The target is a carbonic anhydrase from Actinomycetes.

Target sequence: MPSIDRLLDEAAAGAPNAAPVAADPRFDPALATAVVTCMDARIDVFALLGLRIGDAHVLRNAGGVITQDTLRGLVISQRLMGTRTIVVVHHTGCGMTNRTEDVFREEVRRDTGMRPQWAGEFMARDREVEELRQCFRRLRAEPLLPHGDDVRGYLYDMEACELVRVRPE

Starting antibody Fv, numbered sequentially along each chain: VH: EVQLVESGGGLVQPGGSLRLSCAASEFDLSDYEMSWVRQAPGKGLEWVSVIETKVTKSYADSVKGRFTISRDSSKNTLYLQMNSLRAEDTAVYYCARASDTEGFDYWGQGTLVTVSS VL: DIQMTQPPSPLFASVGDRVTITCRASQSISNYLAWYQQKPGKAPKLLIYKASSLQSGVPSRFSGSGSETEFTLTISSLQPDDFATYYCQQYLILRATFGQGTKVEIK

Predicted complex (target, then binder):
């Protein structure tokens, strides 16, 4: 298997650096935007959305869903660093659709002897539009967000390589 | 007044190619979701393709892999490259504009594509 | 994809009639529904957006209602200019889908 050691060796051998950060290296994202998406290793968020370094905050998790940690990150993003627009990107063929949360927790319990107590849900297969709309509702309903109604949602079709807008309610 | 003018239609044999153009005036087409919608003779409306940004494009299943939507901001023009044309692609092709709040608020007059041996 | 269904065409009506055309979505589209009028040889014309908002320049006899999955276009008093085909269309997602169309004919 490829390893992190090989990756770090290649970097140490003088692989080209990323493009320089803008001449005014502020914390505030240039597009006033925070992106929430799945941690799926096949997704290059910057290439997918045409982003440059410094354009947006990028938050990733299992499924690209709105968890409590996501909410805290977005509240910080909007209140302290001037973002307004939230972009949620889900994708087809997500690993978070291939079982239920109960099944997964039982698998972990069988292996470790401990049942997970986290709040979490696997997503329903073939309901990607509705899952995005649930994210819109949660963000809109969050009183701690100054701009929870400035949300844009996209579904990335992994097979077709198409990024399709889904409108909020 | 907003205008959309399609061109590039014509008669083509199966397997052939055509490129449709839609010239926009009185607005910057880069600010809008732009679509191609077609209508086969005597049939209903069928959405074909949309472009919102250079990276946000989508196609109807019937045309995926054969049609490519693009635009040229310097010419304020939308394009549809149609390859591997089939008889069922015969239709009037409309260029249509949308925004976040409205459906297709402006349409061109359409250009006829006929695919026939 | 979201399927849009309109009842079988044609719908026969006389001038002065109240005409109701229905549209059903296969899943909730909130209020992201548009209605179009199309006459033979012409491009479609937007009548209603967001299920109930009247487009500028459209006569007030046209109205729209509904949300989620059930929608209605109403013409309060049919005029001779209103004999046409009417399409509903969802735009919740950019992959737009149209109903089959409902043709309103004289009778």
């Amino acid at each position: 298997m490829p390893s992190i050691d090989r990756l770090l060796d290649e970097a140490a051998a003088g692989a080209p650096n990323a493009a320089p950060v803008a001449a005014d290296p502020r914390f505030d994202p240039a597009l006033a935007t925070a992106v929430v998406t799945c941690m799926d290793a096949r997704i290059d968020v910057f290439a997918l959305l045409g982003l440059r370094i410094g354009d947006a905050h990028v938050l990733r998790n299992a499924g690209g869903v709105i968890t409590q940690d996501t909410l805290r990150g977005l509240v910080i993003s909007q209140r302290l660093m001037g973002t307004r627009t939230i972009v949620v990107v889900h994708h087809t063929g997500c690993g978070m659709t291939n079982r239920t949360e109960d099944v997964f927790r039982e698998e972990v319990r069988r292996d470790t002897g401990m049942r997970p107590q986290w709040a979490g849900e696997f997503m329903a297969r073939d309901r990607e539009v509705e899952e995005l709309r649930q994210c819109f509702r949660r963000l809109r309903a969050e009183p701690l967000l100054p701009h929870g109604d400035d949300v844009r949602g996209y579904l990335y079709d992994m097979e077709a390589c198409e990024l399709v807008r889904v409108r909020p309610e | 007044e907003v205008q959309l003018v399609e061109s590039g239609g014509g008669l083509v044999q199966p397997g052939g190619s055509l490129r449709l153009s839609c010239a926009a005036s009185e607005f910057d087409l880069s600010d809008y979701e732009m679509s191609w919608v077609r209508q086969a003779p005597g049939k209903g409306l069928e959405w074909v393709s949309v472009i919102e940004t250079k990276v946000t494009k989508s196609y109807a299943d019937s045309v995926k892999g054969r049609f490519t939507i693009s635009r040229d901001s310097s010419k304020n023009t939308l394009y549809l490259q149609m390859n591997s044309l089939r008889a069922e692609d015969t239709a009037v092709y409309y260029c249509a504009r949308a925004s976040d709040t409205e459906g297709f608020d402006y349409w061109g007059q359409g250009t006829l594509v006929t695919v026939s041996s | 994809d979201i399927q849009m269904t309109q009842p079988p065409s044609p719908l026969f009506a006389s001038v002065g009639d109240r005409v109701t055309i229905t549209c059903r979505a296969s899943q909730s589209i909130s209020n992201y529904l548009a209605w179009y009028q199309q006459k033979p040889g012409k491009a479609p014309k937007l009548l209603i957006y967001k299920a109930s908002s009247l487009q500028s320049g459209v006569p007030s006899r046209f109205s729209g209602s509904g949300s989620e999955t059930e929608f209605t276009l109403t013409i309060s008093s049919l005029q001779p200019d209103d004999f046409a085909t009417y399409y509903c269309q969802q735009y919740l997602i950019l992959r737009a889908t149209f109903g089959q169309g409902t043709k309103v004919e004289i009778k």

All structures and binding effects described here are computed, not measured.

## Mutant 1

What follows from light-chain Leu92Pro/Arg95Pro? Leu92 rests against target Arg133 and Arg167, pairing backbones with the latter, while Arg95 salt-bridges target Glu162 and touches Val164.

Predicted binding is greatly reduced, and no reliable pose emerges. Proline restricts the backbone and lacks an amide hydrogen, so either substitution could distort this CDR-L3 loop.

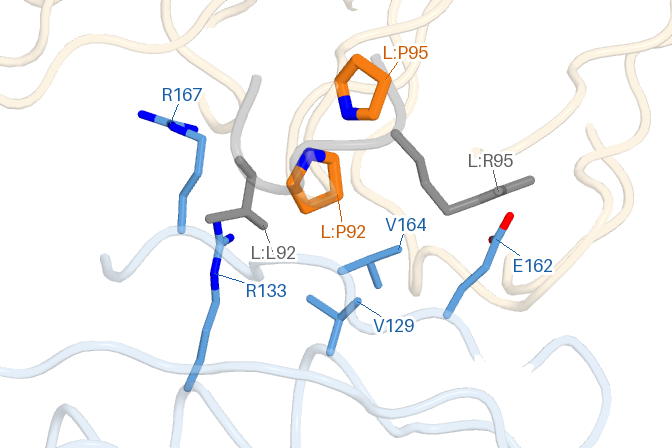
Light-chain Leu92Pro/Arg95Pro, with old side chains gray, new ones orange, and target residues including Arg133, Glu162 and Arg167 blue. Dashes in these pictures mark polar contacts in a single prediction; the text follows the consensus of the predictions, so the two can differ.

## Mutant 2

How does light-chain Tyr32Asp fare? This CDR-L1 tyrosine lies against target Arg167 and Pro168 and hydrogen-bonds to the proline's backbone.

The modelled interface deteriorates sharply, leaving the antibody's placement uncertain. Aspartate's charge complements arginine, but probably cannot replace the ring's surface and reach.

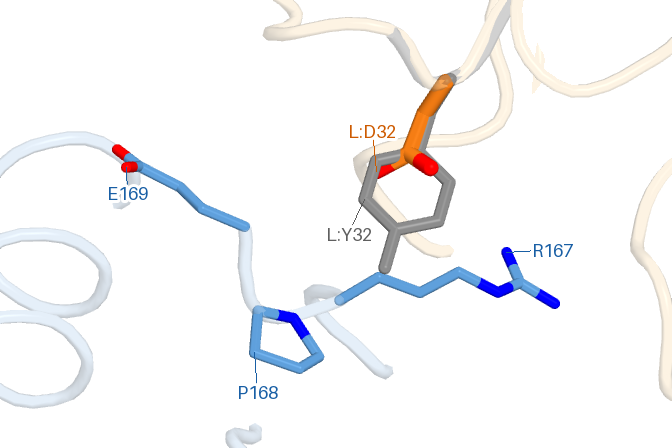
Light-chain Tyr32Asp, overlaid on the earlier pose, beside target Arg167, Pro168 and Glu169.

## Mutant 3

What does heavy-chain Thr56Val/Lys57Phe do? In CDR-H2, Thr56 sits against target Tyr154 and Leu163, while Lys57 grazes target Glu162 and Leu163.

Predicted affinity rises, and this becomes the working design. Val56 keeps both contacts, Phe57 pairs backbones with target Leu163, and light-chain Leu94 gains packing against target Val164. Valine may suit its hydrophobic neighbours better, though neither substitution is tested alone.

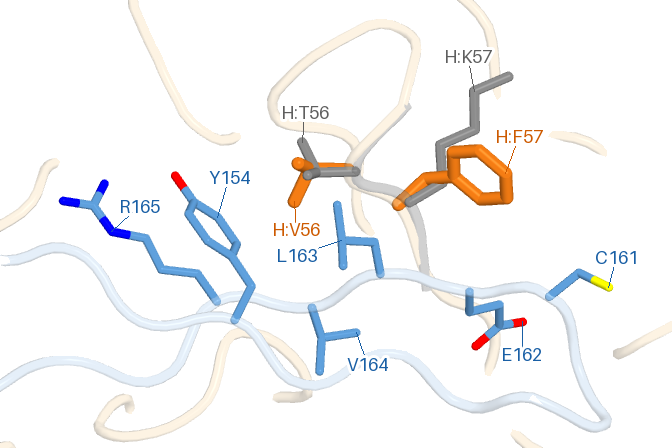
Heavy-chain Thr56Val/Lys57Phe near target Tyr154, Glu162 and Leu163.

## Mutant 4

What happens with light-chain Leu94Asn? This CDR-L3 leucine touches target Val164 and Arg165, pairing backbones with the arginine.

The modelled interaction gets stronger, so Asn94 joins the working design. It keeps those contacts and adds a side-chain hydrogen bond to the backbone of target Arg165, a plausible source of the gain. Heavy-chain Glu52 also gains a salt bridge to target Arg152, while heavy-chain Asp100 loses its backbone bond to target Arg167.

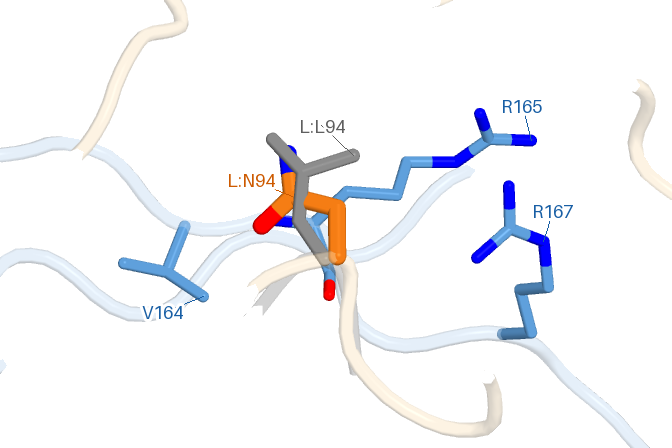
Light-chain Leu94Asn with target Val164, Arg165 and Arg167.

## Mutant 5

What comes of heavy-chain Glu33Asp/light-chain Asn94Trp? Glu33, in CDR-H1, salt-bridges target Arg165 and Arg167, and Asn94 holds the target backbone at Arg165.

Predicted affinity falls steeply, with no dependable pose. Aspartate may be too short, tryptophan too bulky, or both.

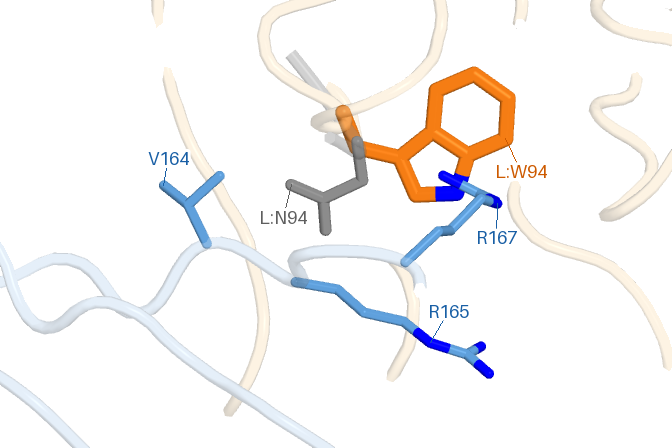
Light-chain Asn94Trp beside target Val164, Arg165 and Arg167.

## Mutant 6

How does light-chain Ile93Thr compare? This CDR-L3 isoleucine nestles against target Val129 and Val166.

Predicted binding is essentially unchanged, and Ile93 stays. Threonine only skims the valines, and light-chain Tyr91 stops packing against target Arg167. The contacts do not explain why these losses cost so little.

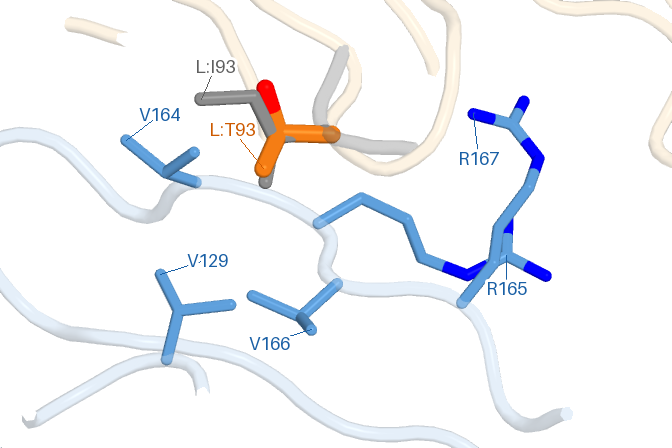
Light-chain Ile93Thr with target Val129 and Val164 through Arg167.

## Mutant 7

What about heavy-chain Ser58Lys/light-chain Leu92Glu? Ser58 hydrogen-bonds to target Glu162, while Leu92 touches target Arg133 and pairs backbones with Arg167.

The modelled interaction gets much weaker, and the pose is unresolved. Both new charges look complementary, but may not make up for a short hydrogen-bonding group and a nonpolar surface.

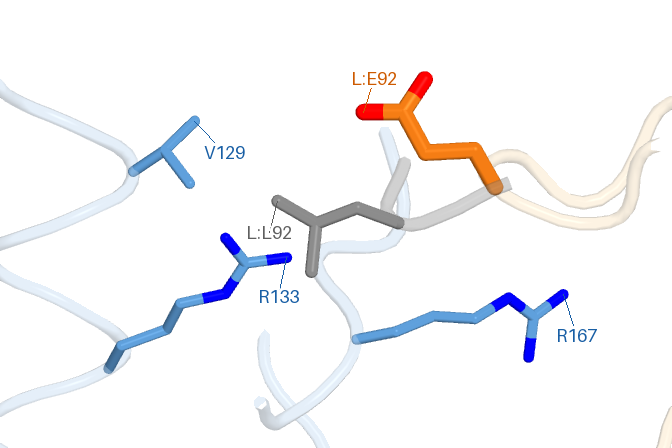
Light-chain Leu92Glu near target Val129, Arg133 and Arg167.

## Mutant 8

What is the effect of light-chain Ser30Gly/Asn94Tyr? Ser30 brushes target Arg133 and Glu169, while Asn94 contacts target Val164 and Arg165.

The modelled interface deteriorates markedly. Tyr94 keeps the backbone pairing but loses the side-chain hydrogen bond and the packing against target Val164. Heavy-chain Glu52 and Val55 lose target Arg152 and Leu49, respectively. Tyrosine's bulk is a likely cause, though glycine may contribute.

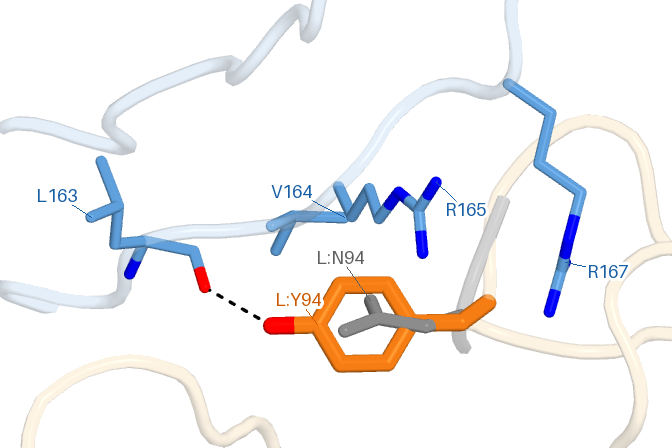
Light-chain Asn94Tyr alongside target Val164, Arg165 and Arg167.

## Mutant 9

Where does heavy-chain Asp100Lys/light-chain Tyr32Asp lead? Asp100, in CDR-H3, salt-bridges target Arg165 and Arg167, and Tyr32 covers target Arg167 and Pro168.

Predicted binding is reduced. Lys100 offers only a backbone hydrogen bond to target Arg167, which Asp32 scarcely reaches. Lost charge pairing and ring packing probably both matter, though the contacts leave unexplained why Tyr32Asp alone costs more in the starting design.

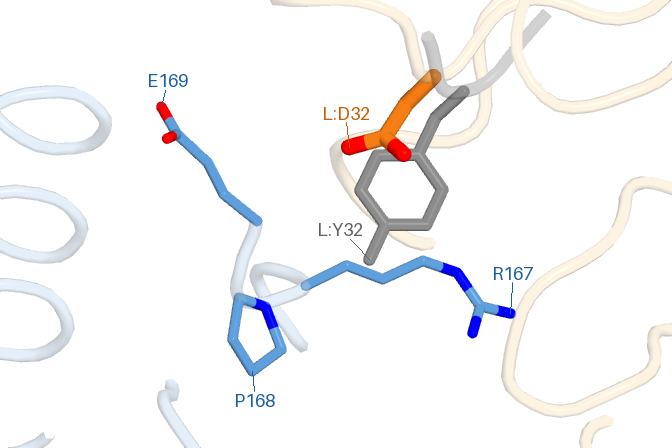
Light-chain Tyr32Asp with target Arg167, Pro168 and Glu169.

## Mutant 10

What does heavy-chain Glu52Asp change? This CDR-H2 glutamate forms salt bridges with target Arg152 and Arg165.

Predicted affinity falls sharply. Asp52 makes no lasting contact, and heavy-chain Val55, heavy-chain Tyr59 and light-chain Asn94 also lose interactions. Since the charge is the same, glutamate's extra reach appears decisive.

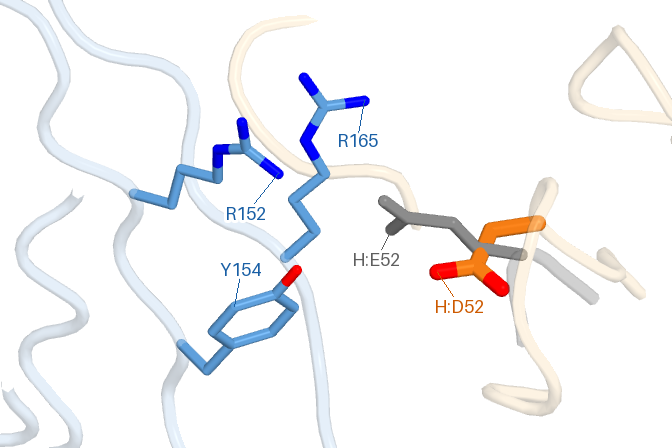
Heavy-chain Glu52Asp with target Arg152, Tyr154 and Arg165.

## Mutant 11

How does heavy-chain Val56Ile/light-chain Asn94Thr perform? Val56 meets target Tyr154 and Leu163, and Asn94 meets target Val164 and Arg165.

The modelled interaction gets weaker. Ile56 keeps its partners and Thr94 retains the hydrogen bonds, but no longer packs against target Val164. Heavy-chain Glu52 also loses target Arg152. Shape may matter beyond hydrogen bonding, although either substitution could be responsible.

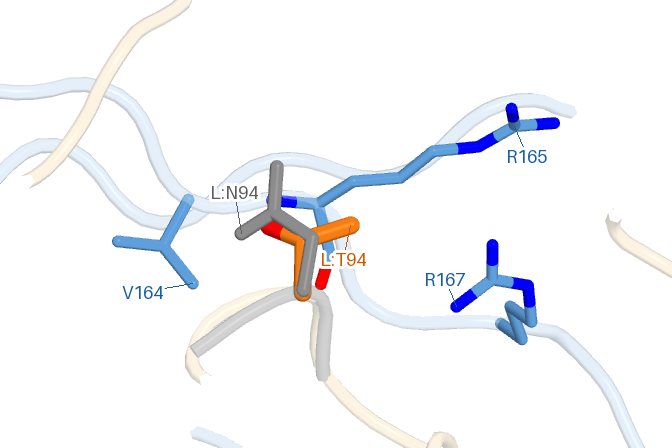
Light-chain Asn94Thr near target Val164, Arg165 and Arg167.

## Mutant 12

What results from light-chain Ser28Thr? In the working design, this CDR-L1 serine only grazes target Glu130 and Arg133.

Predicted affinity holds about level, so Ser28 stays. Thr28 hydrogen-bonds to target Arg133 through both backbone and side chain, perhaps gaining little over bonds to water.

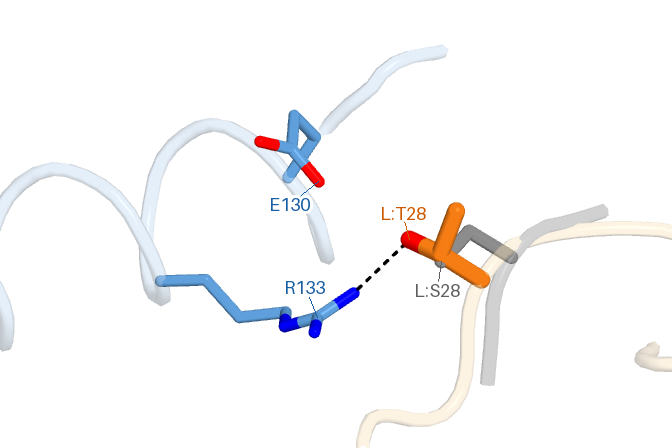
Light-chain Ser28Thr beside target Glu130 and Arg133.

## Mutant 13

What happens with heavy-chain Glu33Gln/light-chain Ile93Asp? Glu33 pairs with target Arg165 and Arg167, while Ile93 lies against target Val129 and Val166.

Predicted binding is severely reduced. Gln33 trades the salt bridges for a hydrogen bond to target Arg167. Asp93 keeps target Val166 and bonds through its backbone to Arg167, but loses Val129. Removing a paired charge and placing another beside valines could each be costly.

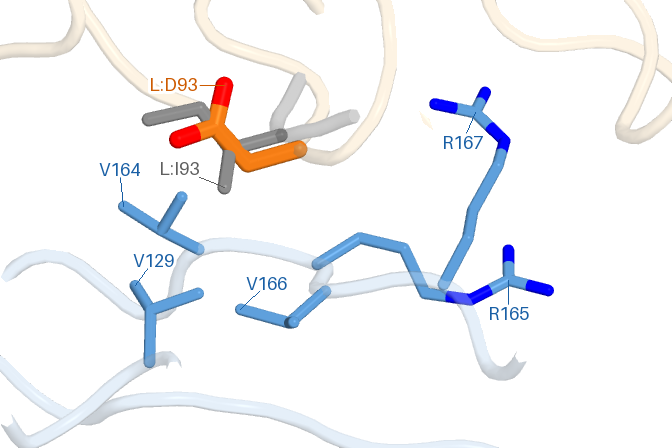
Light-chain Ile93Asp near target Val129, Val166 and Arg167.

## Mutant 14

How does heavy-chain Val55Gly fare? This CDR-H2 valine leans on Leu49, in a target helix.

The modelled interface deteriorates greatly. Gly55 has no stable contact, heavy-chain Glu52 loses target Arg152, and heavy-chain Lys54 brings its positive charge near that arginine. Valine probably both anchors and stiffens the loop.

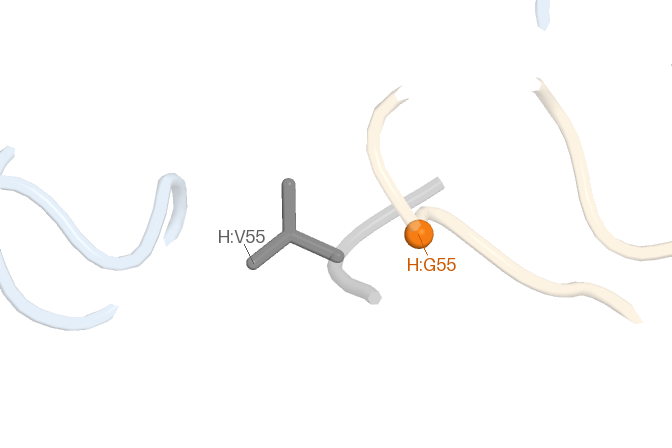
Heavy-chain Val55Gly, with the old binder overlaid on the new pose and no target residue near enough to draw.

## Mutant 15

What does light-chain Ser28Phe/Tyr32Gly do? Ser28 skims target Glu130 and Arg133, while Tyr32 rests on target Arg167 and Pro168.

The modelled interaction gets far weaker. Neither new residue holds a target contact. Losing the tyrosine ring is the likelier cause, given the result for Tyr32Asp alone.

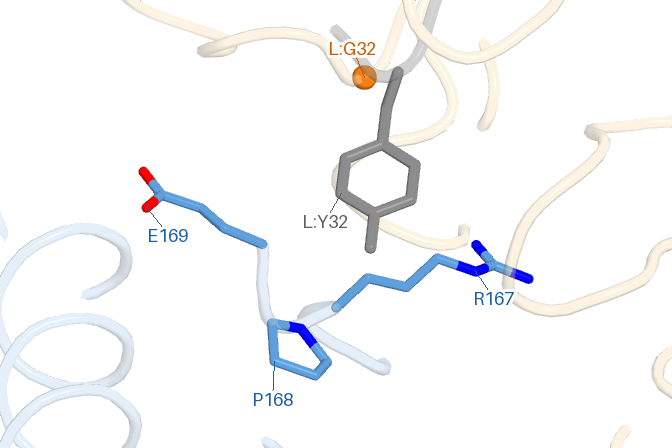
Light-chain Tyr32Gly with target Arg167, Pro168 and Glu169.

## Mutant 16

What comes of heavy-chain Phe57Ile/light-chain Ser28Gly? Phe57 now only brushes target Glu162 and Leu163, as Ser28 does target Glu130 and Arg133.

Predicted binding is improved, and both substitutions are kept. Ile57 remains marginal, while the Gly28 backbone hydrogen-bonds to target Arg133 and light-chain Glu68, in the framework, gains a salt bridge to it. Glycine may let the loop settle around this arginine, but the two substitutions' effects cannot be separated.

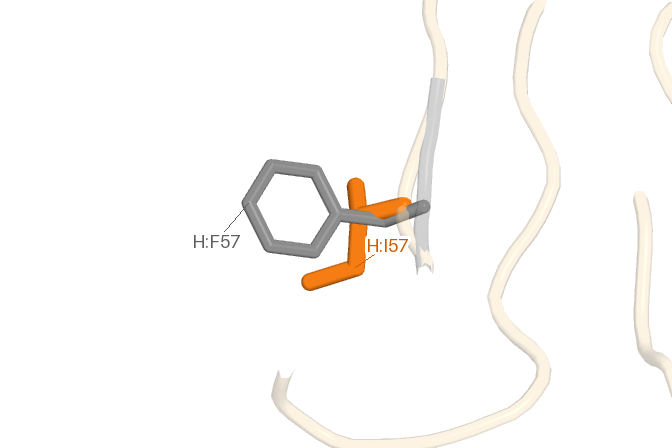
Heavy-chain Phe57Ile, with no target residue close enough to show.

## What the predictions favor

Mutant 16 is the best design overall, with predicted binding greatly improved over the start. It carries heavy-chain Thr56Val/Lys57Ile and light-chain Ser28Gly/Leu94Asn.

Final sequence: VH: EVQLVESGGGLVQPGGSLRLSCAASEFDLSDYEMSWVRQAPGKGLEWVSVIETKVVISYADSVKGRFTISRDSSKNTLYLQMNSLRAEDTAVYYCARASDTEGFDYWGQGTLVTVSS VL: DIQMTQPPSPLFASVGDRVTITCRASQGISNYLAWYQQKPGKAPKLLIYKASSLQSGVPSRFSGSGSETEFTLTISSLQPDDFATYYCQQYLINRATFGQGTKVEIK

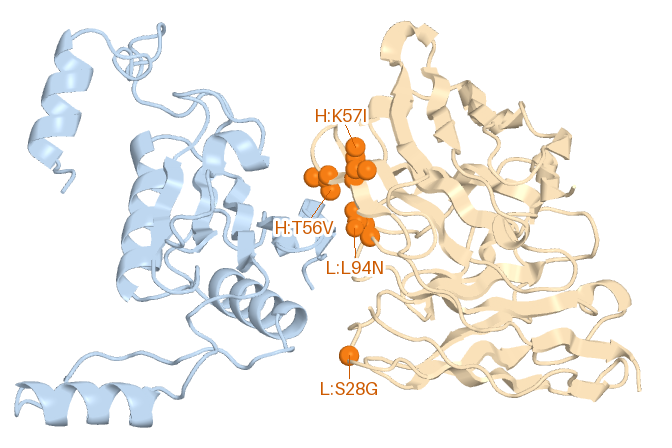
The final complex, with the target pale blue, the binder pale orange, and side chains that differ from the start as orange spheres.

The modelled interface centres on the target stretch from Glu162 to Pro168. The predictions favor acids at heavy-chain 33, 52 and 100, around target Arg152, Arg165 and Arg167, with glutamate's length at 52. Light-chain 92 and 94 pair with the target backbone, and asparagine is the best residue tried at 94. Heavy-chain Ser58, Tyr59 and Lys64 and light-chain Arg95 supply hydrogen bonds and positive charge to target Glu162.

Around this polar core, the predictions favor tyrosine at light-chain 32 and compact hydrophobic side chains at heavy-chain 55 and 56. Light-chain 28 accepts small residues, and light-chain 93 takes isoleucine or threonine.

They argue against shortening heavy-chain Glu52 or stripping away heavy-chain Val55 or the light-chain Tyr32 ring. Less certainly, because the evidence comes from paired substitutions, they disfavor neutralizing or reversing the heavy-chain acids and putting prolines, acids or bulky aromatics at the CDR-L3 positions tested.